Researcher: The target is a CYTH domain-containing protein from Tissierellia, possibly a single domain of it: MLEKEIEVKVLGFEIQDYINMVEKIGAKKISTEEQVNHRFVDAKTEGESYLRLREVDGKGYFTLKERSSSQNARVNSELTTEISEPKTFLEIADKLGIIYTSESKKRIKYVLEDFVFDIDKWSDGVYPFPYMEIEAKSTEALQSIIARLGISEEHISTKSIKELKDSLKSL

The starting binder is a 116-residue nanobody: QVQLQESGGGLVQAGGSLRLSCVASGRTVRLRLSVWFRQAPGKERKFVAAIEFGLTYYAESVKGRFTISRDNAKNTVHLQMNSLKPEDTAVYYCHSTTYRGDAGYWGKGTQVTVSS

Folding the sequences together gives this model.
């Protein structure tokens, strides 16, 4: 199923600050997830798209993520299918010599109206700071919710987590 | 454009302290992420410490000894280096990205030499 994400990242606060912000405007907590994300490294997926197997609660979600940009927001197209046995999937990849990296992430999900707020923290060796993603139905809605949260523009980013991580490596 | 200038390097005995500064000048853009790197002779440039807004992160080798901070009013990033060891000898570079910039800006580096 092809899905579009229209989102921004909020940077520069602690996890509890993000929780307080969204709860103050009435968002409801939906879940806390411990994810293992496997990103498949292939020359053809560099740059604008990539393949990911996400493990959560014993299930796998295999996604082709294709990036496109718009003014003031990050727009992604996602095509996802469930993998019933993600460990077997990875074993097949290993036997074929397919290269992937694996990283853990904790996600706290909140919802308000048509907005999704994902408060993320990666494990060591990835981007070290917590951040919040805000997903909306349109860029106009996204700007509206940012204003409701009282978040100044300097805390808003349209960079992917890979781009943020790469800023720390710089070499 | 934005220009970064490091200062505060020099020669110091092991166990001593130095305070590096990195001053941003030029256009009035807000810096978001600032990072200190260091490069020892013949080695790759290595991450030391980062600050994004008020959040900090350190390489394990310097945690507890170094402190990164930022003075937003002066567009200056500092690295306070305490309990210096000879292995801290390197050229130290600051690197900063702007709120909307895709590319960052590098300073020219400042030499730190720790004698035993």
């Amino acid at each position: 199923m092809l899905e579009k994400e229209i989102e921004v990242k909020v940077l520069g606060f602690e996890i509890q600050d993000y929780i307080n912000m969204v709860e103050k405007i009435g968002a409801k907590k939906i879940s806390t997830e411990e994810q293992v994300n496997h990103r498949f490294v292939d020359a053809k997926t560099e740059g604008e798209s990539y393949l990911r197997l996400r493990e959560v609660d014993g299930k796998g979600y295999f996604t082709l993520k294709e990036r496109s940009s718009s003014q003031n927001a990050r727009v992604n197209s996602e095509l996802t299918t469930e993998i019933s046995e993600p460990k077997t999937f990875l074993e097949i990849a290993d036997k074929l010599g397919i290269i992937y990296t694996s990283e853990s992430k904790k996600r706290i999900k909140y919802v308000l109206e048509d907005f999704v707020f994902d408060i993320d923290k990666w494990s060591d060796g990835v981007y070290p700071f917590p951040y919040m993603e805000i997903e909306a139905k349109s860029t106009e809605a996204l700007q509206s919710i940012i204003a409701r949260l009282g978040i100044s523009e300097e805390h808003i980013s349209t960079k992917s987590i890979k781009e943020l991580k790469d800023s720390l490596k710089s070499l | 454009q934005v220009q970064l200038q490091e200062s505060g390097g020099g020669l110091v005995q092991a166990g001593g302290s130095l305070r590096l500064s990195c001053v941003a000048s030029g256009r009035t853009v807000r810096l978001r992420l600032s990072v200190w790197f260091r490069q020892a002779p013949g080695k790759e440039r290595k991450f030391v410490a980062a600050i994004e807004f008020g959040l900090t992160y350190y390489a394990e080798s310097v945690k507890g000894r170094f402190t990164i901070s930022r003075d937003n009013a002066k567009n200056t990033v500092h690295l306070q280096m305490n309990s210096l060891k000879p292995e801290d000898t390197a050229v130290y570079y600051c690197h900063s990205t702007t709120y909307r910039g895709d590319a960052g800006y590098w300073g020219k580096g400042t030499q730190v030499t720790v004698s035993s």

How does it sit?

Modeller: All structures and binding outcomes here are computed, not measured. Numbering is sequential along each chain, with no antibody scheme. The binder's CDR2 lies across target loops at Leu11 to Glu14 and Tyr127 to Phe129. Its CDR3 reaches the target's helical Glu153 and Glu154, while CDR1 Arg32 sits near target Lys159. Binder Leu33, Phe37, Arg45, His95 and Trp106 cover the target's tail, Ser167 to Leu171.

Researcher: Taking that as the parent sequence, what does E52F/F53S/Y99R do?

Modeller: Predicted affinity decreases sharply. In the parent, binder Glu52 hydrogen-bonds to target Tyr127, Phe53 rests against Leu11, Gly12, Glu154 and His155, and Tyr99 meets Glu154. The mutant cannot be placed reliably, and no single substitution can be blamed.

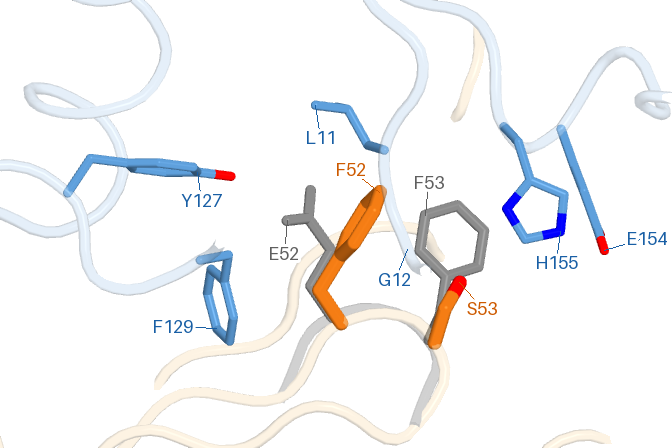
Binder substitutions F53S and E52F near target Leu11, Tyr127, Phe129 and His155, with old side chains gray, new ones orange and target residues blue. Only one of the repeated predictions is pictured each time, with dashes for its possible hydrogen bonds; a bond that most other predictions lack is treated as absent in the text.

Researcher: What about V35S, in CDR1?

Modeller: Predicted binding is reduced. Binder Val35 only grazes target Leu168, and the mutant's placement is uncertain. A small polar serine may remove nonpolar support within the nanobody itself.

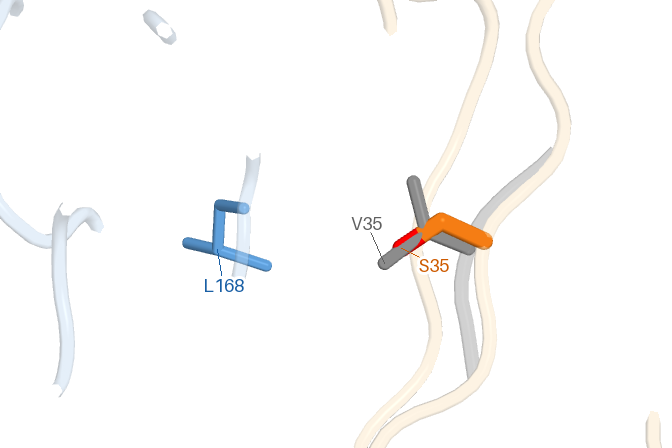
V35S beside target Leu168.

Researcher: And V35I at the same position?

Modeller: Predicted affinity decreases greatly, again without a dependable pose. The light contact with target Leu168 doesn't explain this. Since both a smaller and a larger side chain fare worse, I infer a snug space suited to valine.

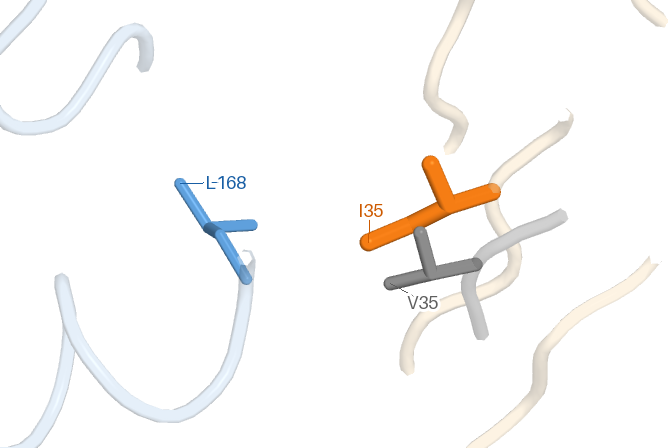
V35I beside target Leu168.

Researcher: How does L55Y, in CDR2, fare?

Modeller: Predicted binding is strongly reduced. Binder Leu55 nestles among target Gly12, Phe13, Glu14 and Phe129. Tyrosine's rigid ring may not fit between those loops, though the mutant's pose is too uncertain to show it.

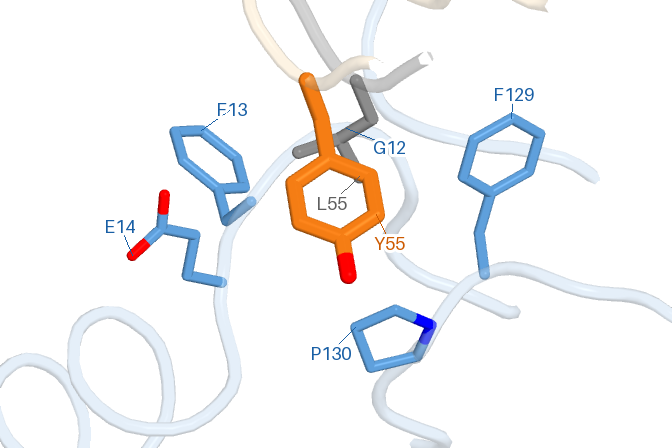
L55Y among target Gly12, Phe13, Glu14 and Phe129.

Researcher: What happens with A50F/F53Q/Y99L?

Modeller: There is a large decrease in predicted affinity, and no convincing complex. Binder Ala50, which brushes target Phe129 and Leu168, becomes much bulkier, while positions 53 and 99 lose the rings lying against target Glu154. Crowding or lost packing could be responsible.

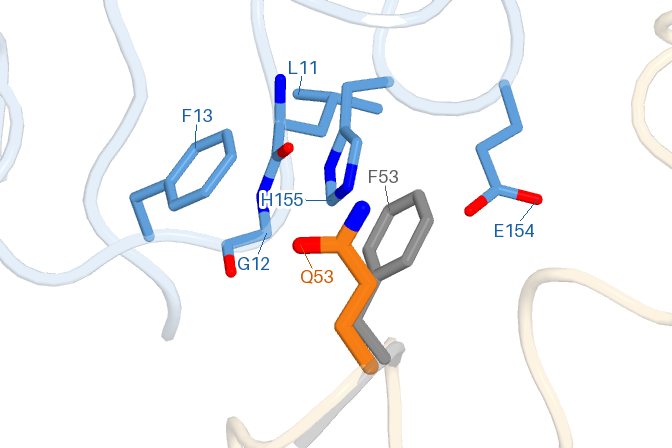
F53Q, overlaid on the parent's pose, near target Leu11, Gly12, Glu154 and His155.

Researcher: And L55F?

Modeller: Predicted binding is greatly reduced, with no settled placement. Phenylalanine lacks tyrosine's hydroxyl yet fares similarly, suggesting that the ring itself is the problem beside target Gly12 and Phe129.

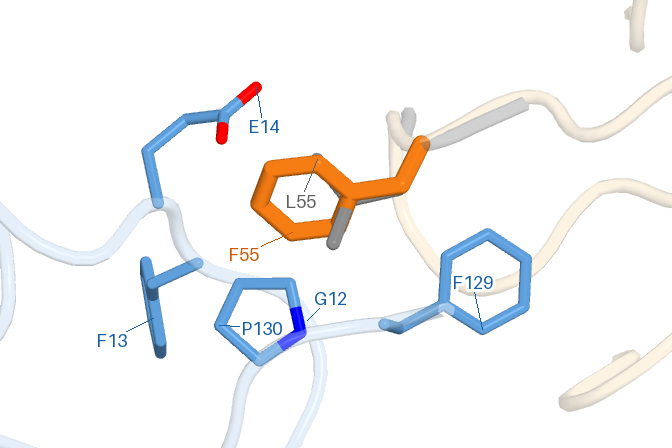
L55F, overlaid on the parent's pose, among target Gly12, Phe13, Glu14 and Phe129.

Researcher: What does E52Y/F53S/G101W give?

Modeller: Predicted affinity decreases steeply. Binder Gly101, which skims target Lys159, becomes a bulky tryptophan, and the CDR2 side chains meeting target Tyr127 and His155 are replaced. No trustworthy pose emerges. Losing Phe53 is a recurring suspect, but other substitutions accompany it.

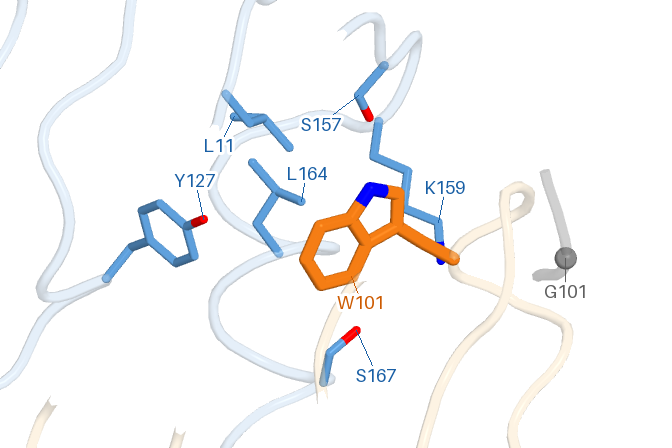
G101W, overlaid on the parent's pose, near target Ser157, Lys159 and Ser167.

Researcher: How about L55Q?

Modeller: Predicted binding is essentially unchanged, so the parent sequence stays. Like leucine, binder Gln55 touches target Gly12 and Phe129, but it hydrogen-bonds to Glu14 and the Phe13 backbone where leucine simply packed. Those bonds may offset lost nonpolar contact, suggesting that shape matters more here than hydrophobicity.

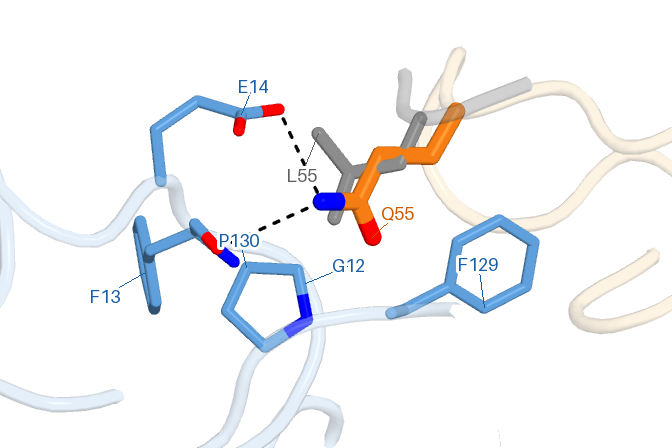
L55Q among target Gly12, Phe13, Glu14 and Phe129.

Researcher: And R32G/F53S/L55K?

Modeller: Predicted binding is heavily reduced. Glycine removes the binder's positive charge near target Lys159, but Phe53's ring also goes, and a charged lysine replaces Leu55 next to target Phe129. With no reliable structure, their effects cannot be separated.

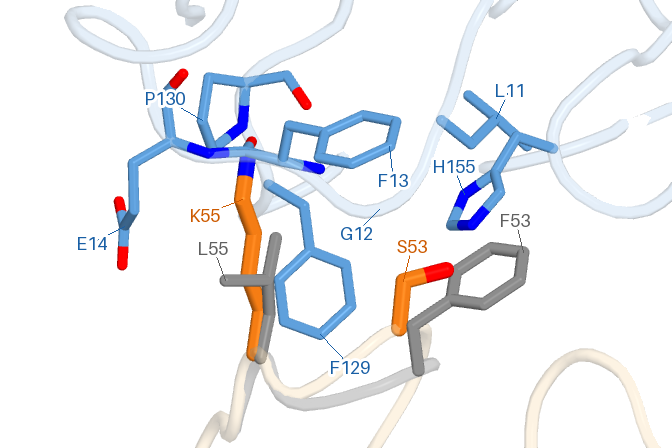
L55K and F53S, overlaid on the parent's pose, near target Gly12, Glu14, Phe129 and His155.

Researcher: What does R32E do, in CDR1?

Modeller: Predicted affinity increases greatly, and this becomes the parent sequence. Binder Arg32 held a positive charge close to target Lys159, so reversing it probably relieves repulsion. Glu32 lies against target Glu154, with no salt bridge to Lys159 in this structure. Elsewhere, binder Arg45 gains a backbone hydrogen bond with target Ser170 and Ala50 settles against Phe129, while Tyr99 leaves Glu154 and Trp106 leaves Ser170.

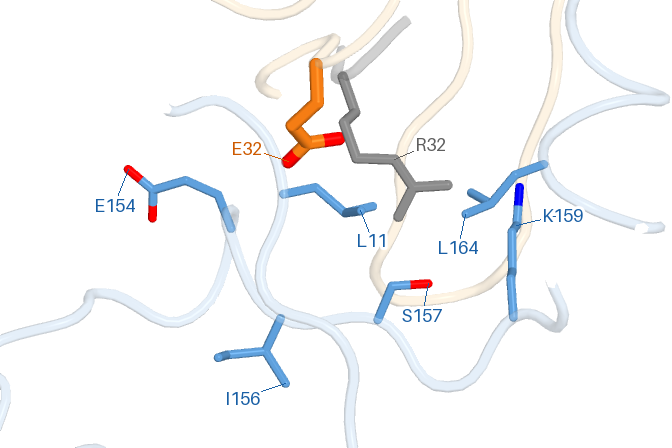
R32E near target Leu11, Glu154 and Lys159.

Researcher: On that parent, what about Y99A in CDR3?

Modeller: Predicted binding is improved, and Y99A is carried forward with R32E. Binder Tyr99 was leaning on target Leu11 and Ser157, whereas Ala99 hydrogen-bonds to Ser157 through its backbone. A smaller side chain may let the loop approach more closely, although some packing is lost, including binder Leu33 against target Leu168.

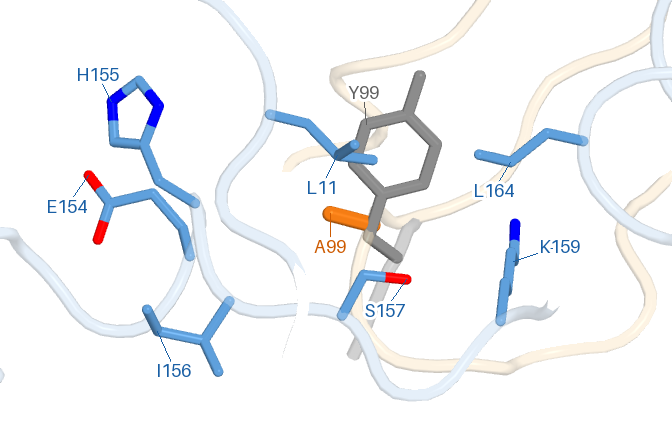
Y99A near target Leu11, Glu154 and Ser157.

Researcher: How does E52M compare?

Modeller: Predicted binding is about the same, so it isn't kept. Binder Glu52 hydrogen-bonds to target Tyr127 and the Gly12 backbone. Methionine gives up those bonds, stays against Phe129 and reaches Leu11, apparently an even trade of polar for nonpolar contact. Binder Leu33 regains target Leu168, but Ala99 loses its bond to Ser157.

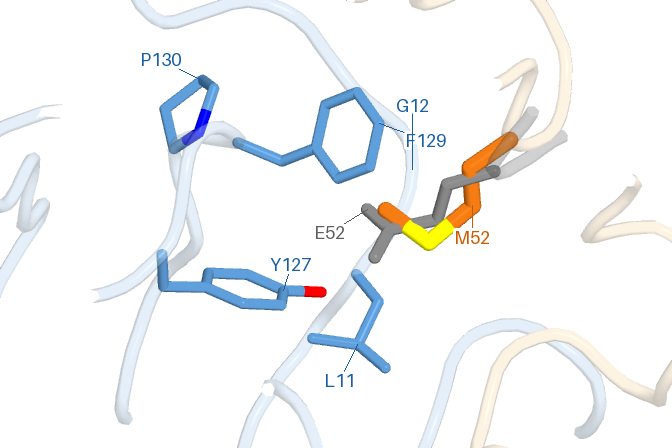
E52M near target Leu11, Gly12, Tyr127 and Phe129.

Researcher: And E52V/L55M/Y57W, all in CDR2?

Modeller: Predicted affinity decreases by a large margin. Binder Val52 keeps only target Phe129, losing glutamate's hydrogen bonds without methionine's reach to Leu11. Met55 trades target Phe13 for Pro130, and Trp57 retains Pro128 and Phe129 but loses tyrosine's contact with Asp124. Despite a salt bridge gained between binder Arg100 and target Glu153, the loop seems to fit less well overall.

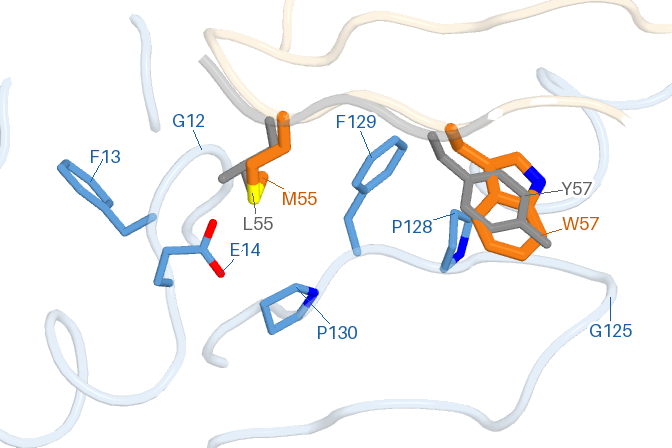
L55M and Y57W near target Phe13, Pro128, Phe129 and Pro130.

Researcher: What comes of T28S/E52M/T98L?

Modeller: Predicted affinity increases, and all three join the parent sequence. Binder Met52 exchanges glutamate's hydrogen bonds for packing against target Leu11, Gly12 and Phe129. Position 28 has no lasting target contact before or after, and Leu98 loses Thr98's backbone bond to target Lys159. That lysine now forms a salt bridge with binder Glu32, while Leu33 gains Ser167 and Leu168. Since E52M alone was neutral, the benefit presumably involves the other substitutions or their combination.

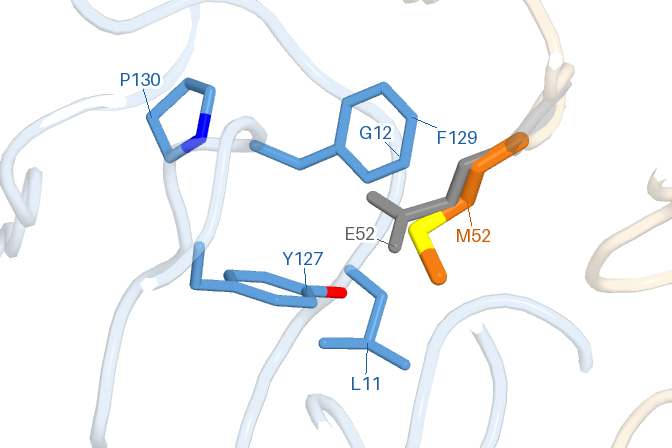
E52M near target Leu11, Gly12, Tyr127 and Phe129.

Researcher: What about T56A, in CDR2?

Modeller: Predicted binding is effectively unchanged, and threonine stays. Either binder side chain makes only glancing contact with target Phe129, so this position probably contributes little.

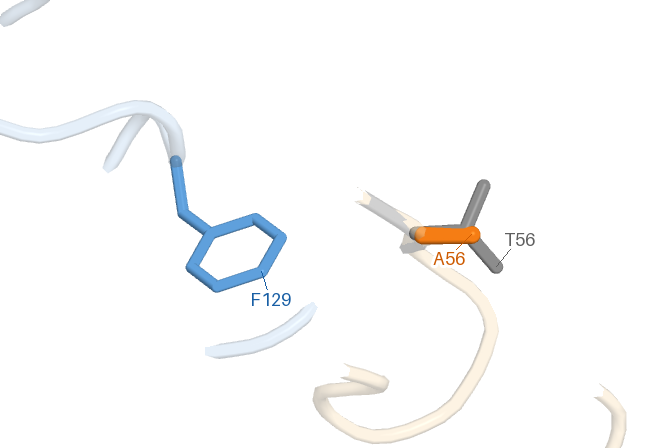
T56A beside target Phe129.

Researcher: And Y57V/A99L/R100Q?

Modeller: Predicted binding is reduced. Binder Val57 still meets target Pro128 and Phe129, and Leu99 shifts from alanine's contact with Glu154 to Leu11 and a backbone bond with Ser157. Gln100 hydrogen-bonds to target Thr158, giving up arginine's salt bridge with Glu153 and its bond to the Ile156 backbone. Binder Glu32 also loses its salt bridge to Lys159. The new hydrogen bonds may not repay the lost charge pairs, though no substitution is isolated.

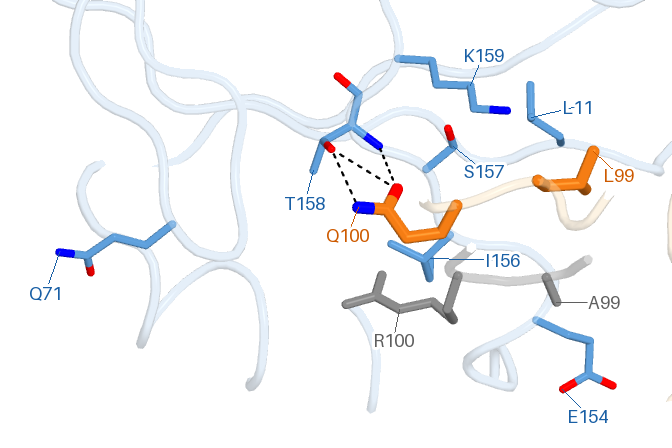
R100Q and A99L near target Leu11, Glu154, Ser157 and Thr158.

Researcher: How does A50L/L55I/T97L turn out?

Modeller: Predicted affinity decreases severely, and the complex is no longer confidently modelled. Binder Ala50 and Leu55 both adjoin target Phe129, while Thr97 lightly touches Lys159 and Ser167. Extra bulk at 50 or 97, or isoleucine's branch near the backbone at 55, could disturb the fit.

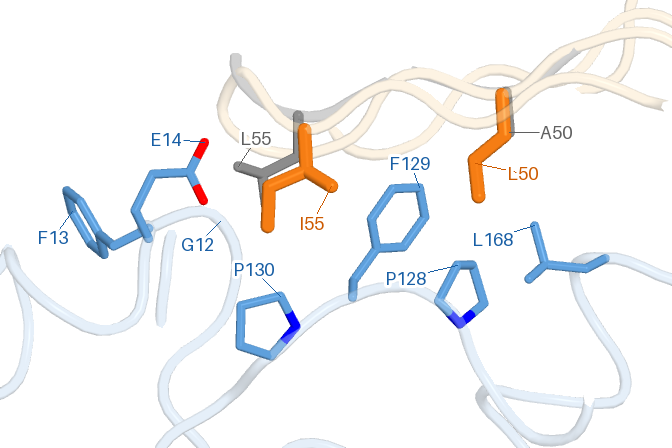
L55I and A50L, overlaid on the parent's pose, near target Gly12, Phe129 and Leu168.

Researcher: Which design comes out best overall?

Modeller: The one carrying T28S/R32E/E52M/T98L/Y99A, with a confidently modelled interface and greatly improved predicted binding over the start: QVQLQESGGGLVQAGGSLRLSCVASGRSVRLELSVWFRQAPGKERKFVAAIMFGLTYYAESVKGRFTISRDNAKNTVHLQMNSLKPEDTAVYYCHSTLARGDAGYWGKGTQVTVSS

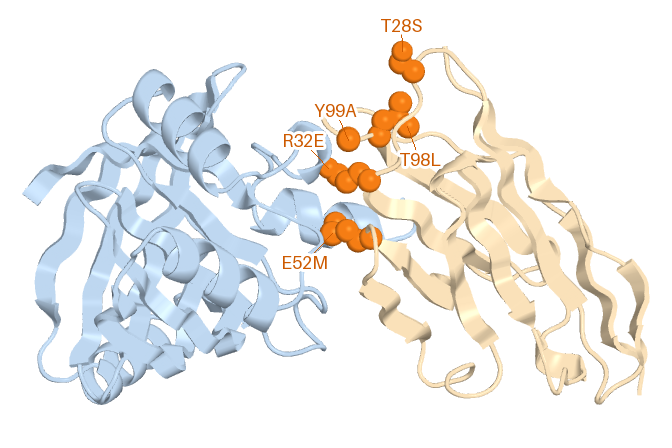
The whole final complex, target pale blue and binder pale orange, with side chains that differ from the start as orange spheres.

Researcher: So what does this target want from a binder?

Modeller: The predictions favor matched charges, most clearly an acid at binder position 32 facing target Lys159. In the final model, binder Arg30 and Arg100 also pair with target Glu154 and Glu153. A small residue at 99 is preferred to tyrosine.

They also favor a closely fitted CDR2 around target Leu11, Gly12 and Phe129. Position 52 accepts methionine or glutamate, and 55 accepts leucine or glutamine. Ala50, Phe53 and Tyr57 look worth keeping, although they are only ever replaced alongside other substitutions. Binder Leu33, Phe37 and Arg45 hold the target's tail, with valine preferred nearby at 35.

The predictions argue against a positive charge at 32, aromatic rings at 55 and serine or isoleucine at 35, and more tentatively against added bulk at 50 or losing Arg100.